The target is an mRNA interferase from Bacillota.

Target sequence: MLRNNWSYRRGDIYLADLGEHRGHIQGGIRPVINIQNNSGSFFGPTLIVVPLTTELKKLKQPTHYVLNKQHGLNEPSMSVAEQIVTINKGQIIKYLGRTSQKHMQRIDESIRASLHLDPEDPFPIPECVEFP

Starting minibinder: DIDEFQQFLYDESDRELSKVLFKLIKKAKKKGKSRKSIRRIPRDFFEQLDEFDEEMDKYFEENEDDFDEERALRLYNRLAKKYIRRFRRRARQ

Backbone model:
């Protein structure tokens, strides 16, 4: 359970209930990494997340990244950026930790590959505009 | 373990700074401040928190081979005081 007045942040790792599997779409209770900007995470009722799996397959895909050493994860886990999904905050079961900056940089690269975003200088991605 | 100590500092900064954030939001709402003014408080908070995290991450990167928990904690305490004071000052304006 999260603390009252929890401040959701980009890079938070949560254990979340994604519901039933739908074909190849990841489901079940699993770790997810919040990739939503901080303003959206703070103000909105939802998060945009990338699911993690312990099935380390298709490791050469540019949309996959294996987190070998990450606090809060008991074993190596792979982020699956092609399965970006929006979840309600009520689907969160607990906070597991925060993704290291090194891992987040690699996850950002996998997201850009998944969404075909143009490569840019390595400046941090700015936060989205605040919701009115 | 350097990774576990870094996570400990992430958790500590989040806990302490979030207390300040929500307290200032509550105070601003009681004073009847505009929605625009209230929404600026968390935006300023996250800007400063990003700067704080960058300074700490840079320290851990530069000192990976020569890590010292006491030095890291002293830097954390100095930076936390700096950013909490800046955040409170910005929120009063």
């Amino acid at each position: 359970m999260l603390r009252n007045n929890w401040s959701y942040r980009r890079g938070d790792i949560y254990l979340a209930d994604l519901g039933e599997h739908r074909g190849h779409i990841q489901g079940g209770i699993r770790p997810v990494i919040n990739i939503q900007n901080n303003s959206g995470s703070f103000f909105g009722p939802t998060l945009i997340v990338v699911p993690l799996t312990t099935e380390l397959k298709k490791l050469k895909q540019p949309t996959h990244y294996v987190l070998n050493k990450q606090h809060g994860l008991n074993e190596p886990s792979m982020s699956v950026a092609e399965q970006i999904v929006t979840i309600n905050k009520g689907q969160i079961i607990k906070y597991l930790g925060r993704t290291s900056q090194k891992h987040m940089q690699r996850i950002d690269e996998s997201i850009r590959a998944s969404l075909h975003l143009d490569p840019e200088d390595p400046f941090p991605i700015p936060e989205c505009v605040e919701f009115p | 373990d350097i990774d576990e100590f870094q996570q400990f500092l992430y958790d500590e900064s989040d806990r302490e700074l979030s207390k300040v954030l929500f307290k200032l939001i509550k105070k601003a709402k009681k004073k009847g401040k505009s929605r625009k003014s209230i929404r600026r408080i968390p935006r300023d908070f996250f800007e400063q928190l990003d700067e704080f995290d960058e300074e700490m991450d840079k320290y851990f990167e530069e000192n990976e081979d020569d890590f010292d928990e006491e030095r890291a904690l002293r830097l954390y305490n100095r930076l936390a005081k700096k950013y909490i004071r800046r955040f409170r000052r910005r929120a009063r304006q």

Every structure and binding outcome here is a computational prediction, and none has been measured.

## Gln7Asp and Phe46Asn

Our first mutant combines Gln7Asp and Phe46Asn, and predicted binding is far weaker. In the starting design, Gln7 on the binder's first helix hydrogen-bonds to the target's Tyr95 and Arg98 backbone. Phe46, on the second helix, rests against target Arg9, Asn38 and Phe42. The mutant cannot be placed reliably, so we cannot apportion the loss.

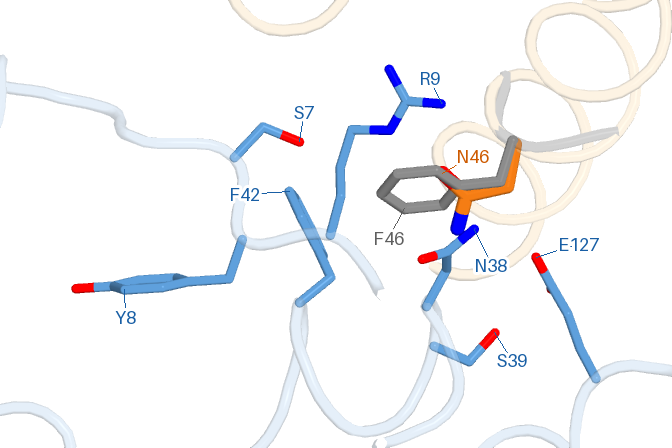
Phe46Asn is overlaid on the earlier pose near target Arg9, Asn38 and Phe42, with the old side chain gray, the new one orange and the target's residues blue. Dashes in these pictures mark polar contacts in a single prediction; the text follows the consensus of the predictions, so the two can differ.

## Phe22Glu and Phe46Leu

Pairing Phe22Glu with Phe46Leu gives a large predicted loss. Both original rings lie against the target's Phe42, with binder Phe22 also meeting target Asn5. Trading them for a charge and a smaller hydrophobe may dismantle an aromatic cluster, though the new pose is too uncertain to tell.

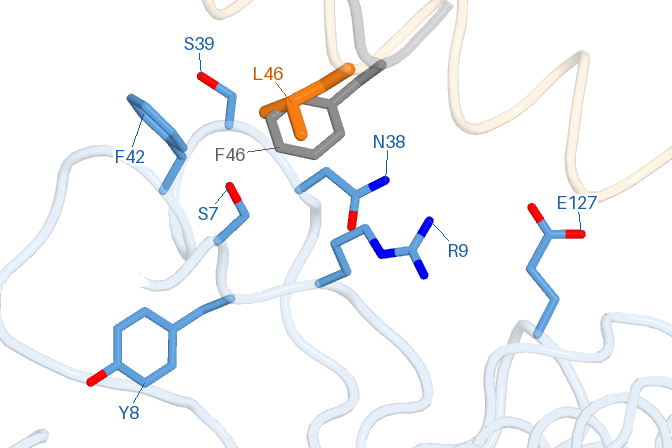
Phe46Leu is shown near target Arg9, Asn38 and Phe42.

## Asp3Arg and Asp50Glu

With Asp3Arg and Asp50Glu, the design ranks lower. Asp3 only grazes the target's Lys69, and Asp50 its Arg9 and Asn38. Arginine near lysine could be repulsive, but no dependable pose emerges to check that.

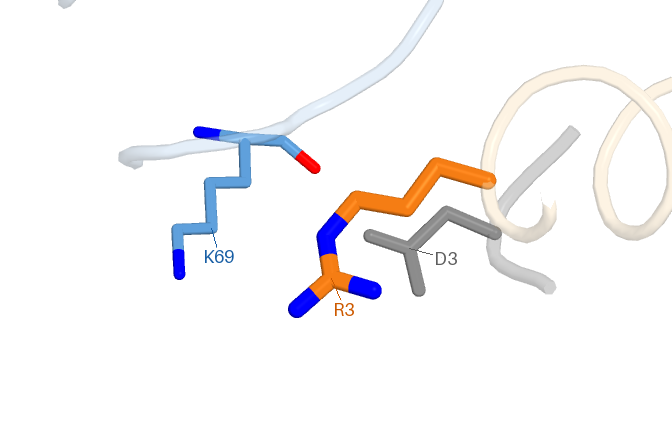
Asp3Arg is shown with target Lys69.

## Pro42Ala and Asp53Pro

Next come Pro42Ala and Asp53Pro, which together rank far lower. Binder Pro42 sits against target Phe42 and Phe43, while Asp53 forms salt bridges with target Arg9 and Arg98. Proline at 53 removes that charge and may distort the helix, although the mutant's placement is unresolved.

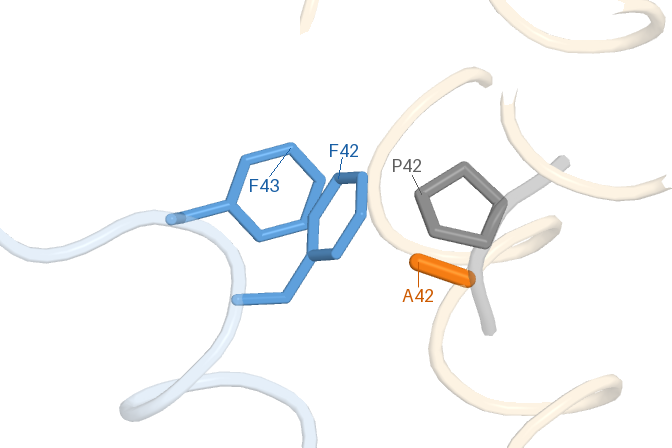
Pro42Ala is shown with target Phe42 and Phe43.

## Pro42Val

Pro42Val brings a predicted gain and becomes the current lead. Valine touches the same target rings as proline, Phe42 and Phe43. Its branched hydrophobic side chain may fit them better, and it restores a backbone NH to the second helix.

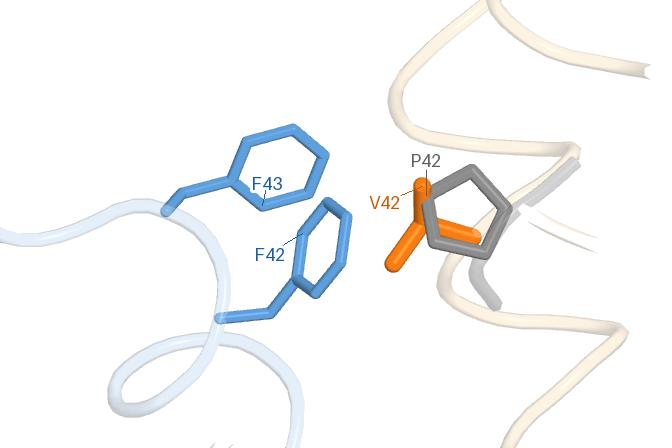
Pro42Val is shown beside target Phe42 and Phe43.

## Gln7Thr

On this new background, Gln7Thr makes predicted binding much weaker. Threonine still touches the target's His71, but loses glutamine's contact with Gly97 and its hydrogen bonds to Tyr95 and the Arg98 backbone. This site seems to need the reach of the longer amide.

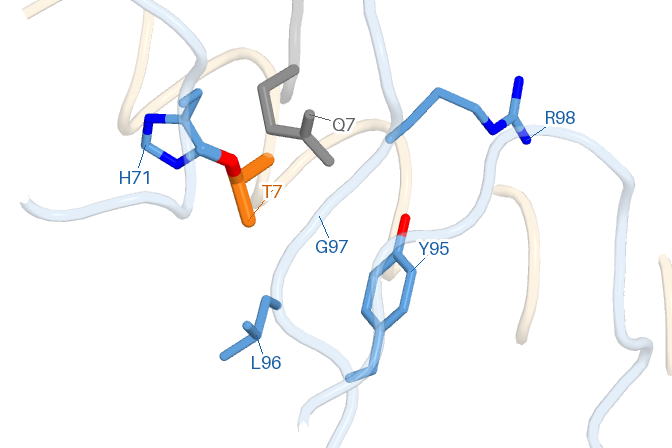
Gln7Thr is shown with target His71, Tyr95, Gly97 and Arg98.

## Glu4Phe

The Glu4Phe mutant ranks well below the current lead. Glutamate hardly reaches the target's His71, whereas phenylalanine settles against it. The contacts leave the loss unexplained, reminding us that added packing need not help.

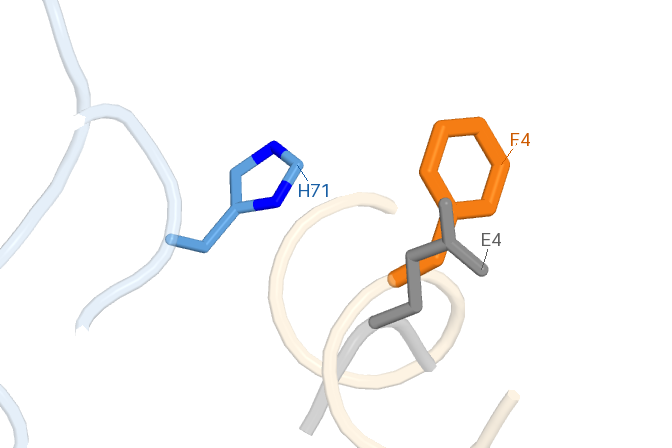
Glu4Phe is shown beside target His71.

## Phe22Val

For Phe22Val, the predicted loss is large. In the current lead, the ring spans target Asn5, Trp6 and Phe42, while valine holds no lasting contact with the target. Hydrophobicity alone is apparently insufficient without the size to bridge this gap.

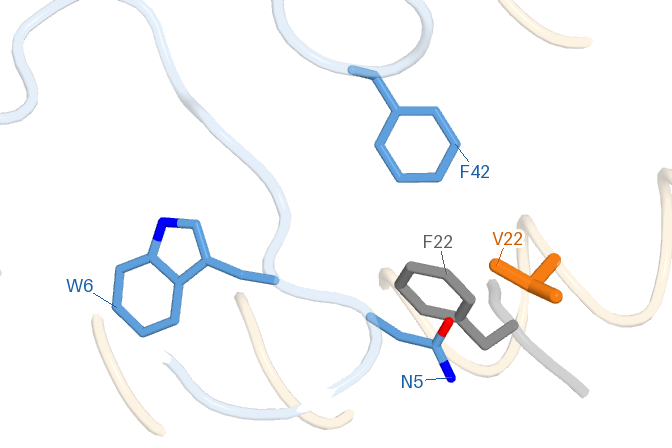
Phe22Val is shown with target Asn5, Trp6 and Phe42.

## Asp14Glu and Asp57Glu

Making Asp14Glu and Asp57Glu together yields a large predicted gain, and both enter the current lead alongside Val42. Asp14 pairs with target Arg9 and Arg98 but lies near the like charge of target Asp12. Glu14 escapes that neighbor and pairs with target Arg3 instead. Glu57 keeps aspartate's contact with target Gln101 and adds a hydrogen bond to its backbone.

Elsewhere, binder Asp11 gains a hydrogen bond to target Tyr95 and binder Phe45 meets target Ser7, while binder Asp53 lets go of target Arg98. Extra reach plausibly helps, but we cannot credit either substitution alone.

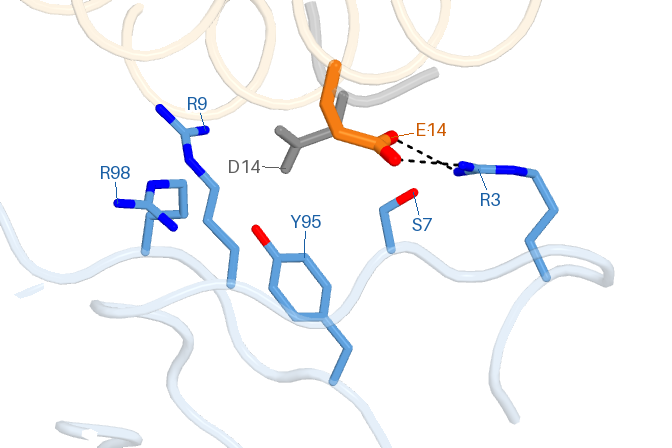
Asp14Glu is shown among target Arg3, Arg9 and Arg98.

## Phe46His

Predicted binding falls sharply with Phe46His. Histidine keeps phenylalanine's target neighbors, Arg9, Asn38 and Phe42, and even hydrogen-bonds to target Ser7. However, binder Gln7 loses its hydrogen bonds to target Tyr95 and Arg98. A smaller, more polar ring may seat the whole binder differently.

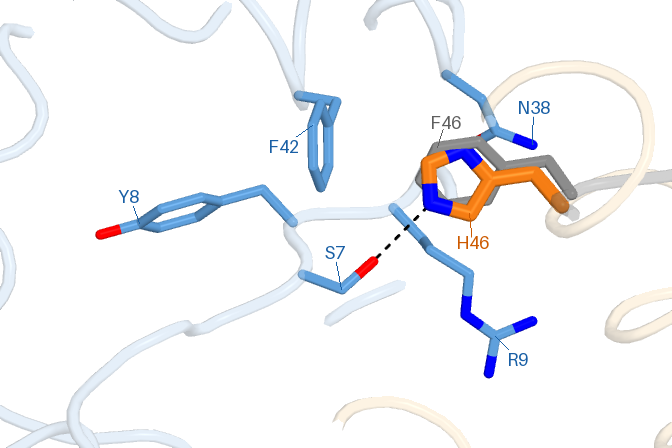
Phe46His is shown with target Ser7, Arg9, Asn38 and Phe42.

## Val42Ala

Val42Ala ranks lower than the current lead. Alanine still meets target Phe42 and Phe43, but binder Phe45 leaves target Ser7. A lone methyl group probably covers those rings less fully than valine does.

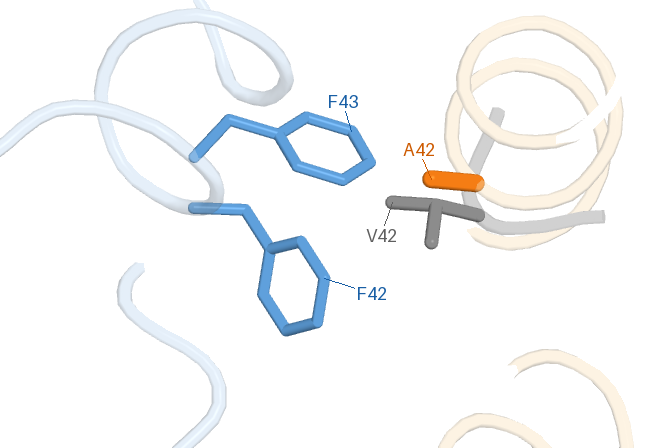
Val42Ala is shown against target Phe42 and Phe43.

## Asp50Pro

Introducing Asp50Pro causes a steep predicted loss. In the current lead, Asp50 forms a salt bridge with the target's Arg9, whereas proline merely brushes its Gln101. The hydrogen bonds from binder Gln7 disappear too, suggesting that a disturbed helix compounds the missing charge.

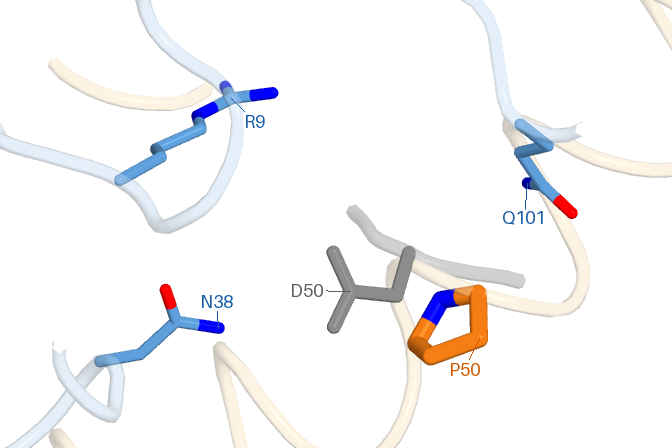
Asp50Pro is shown with target Arg9, Asn38 and Gln101.

## Asp50Glu

Asp50Glu, now on its own, gives weaker predicted binding. The charge is preserved, yet the salt bridge to target Arg9 vanishes and glutamate finds no stable partner. Aspartate's shorter length appears to put the carboxylate where it is needed.

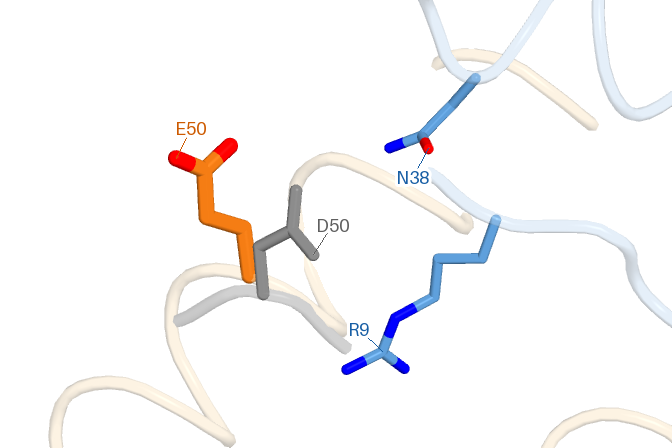
Asp50Glu is shown near target Arg9 and Asn38.

## Glu14Gln and Phe22Tyr

Together, Glu14Gln and Phe22Tyr produce a predicted loss. Gln14 gives up the salt bridge to target Arg3, instead touching target Trp6 and hydrogen-bonding to the Ser7 backbone. Tyr22 retains target Asn5 and Phe42 and adds a hydrogen bond to the Trp6 backbone. The lost charge may outweigh these additions, but neither substitution is isolated.

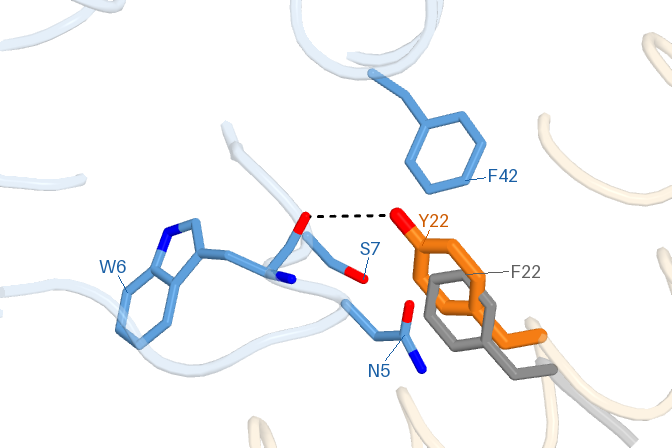
Phe22Tyr is shown with target Asn5, Trp6, Ser7 and Phe42.

## Phe46Trp

Phe46Trp drops the design far down the ranking. Tryptophan keeps target Arg9 and Asn38 and reaches Ser7, but leaves the target's Phe42. Binder Glu57 also loses its hydrogen bond to target Gln101. Considered with histidine, this suggests a site suited to phenylalanine's particular size and nonpolar face.

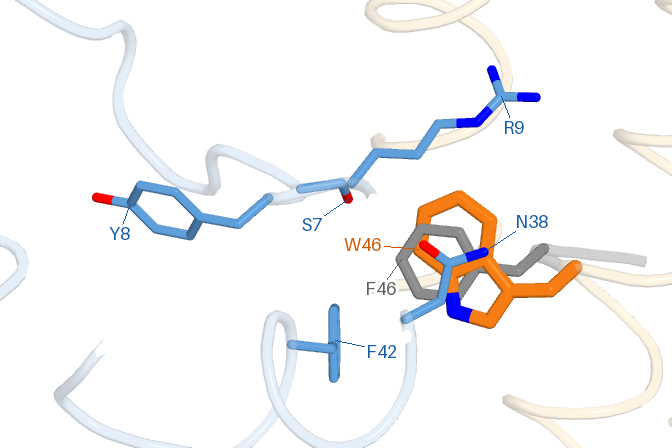
Phe46Trp is shown with target Ser7, Arg9, Asn38 and Phe42.

## Leu21Ile and Phe22Ile

Predicted binding is much weaker with Leu21Ile and Phe22Ile. Ile21 preserves leucine's contact with target Phe42, while Ile22 keeps target Asn5 but loses Phe42. That echoes valine's shortfall at position 22, although Ile21 may contribute too.

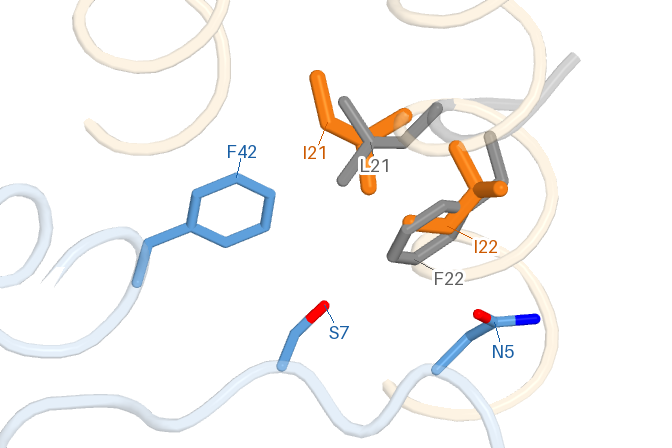
Leu21Ile and Phe22Ile are shown with target Asn5, Ser7 and Phe42.

## What this target wants

The best design carries Pro42Val, Asp14Glu and Asp57Glu. It ranks far above the start, and its interface is predicted with confidence.

Final minibinder: DIDEFQQFLYDESERELSKVLFKLIKKAKKKGKSRKSIRRIVRDFFEQLDEFDEEMEKYFEENEDDFDEERALRLYNRLAKKYIRRFRRRARQ

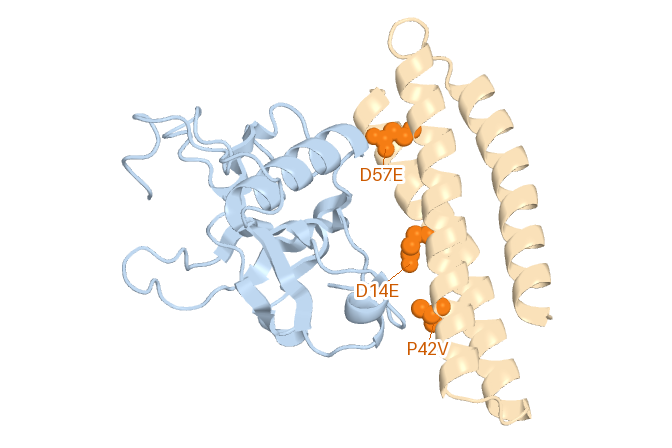
The final complex shows the target in pale blue and the binder in pale orange, with side chains changed from the start as orange spheres.

The predictions favor a hydrophobic cluster around the target's Phe42 and Phe43, built from binder Leu21, Phe22, Ile25, Val42 and Phe46. Phenylalanine is preferred at 22 and 46, and valine over proline or alanine at 42.

Around that cluster, they favor polar side chains of matching length. Binder Gln7 reaches target Tyr95 and the Arg98 backbone, while Asp50 and Asp53 pair with target Arg9. Glutamates at 14 and 57, supported as a pair, engage target Arg3 and Gln101.

The models argue against shortening binder Gln7, lengthening Asp50, shrinking Phe22, altering the ring at 46, placing phenylalanine at 4, or putting proline among the second helix's acidic residues.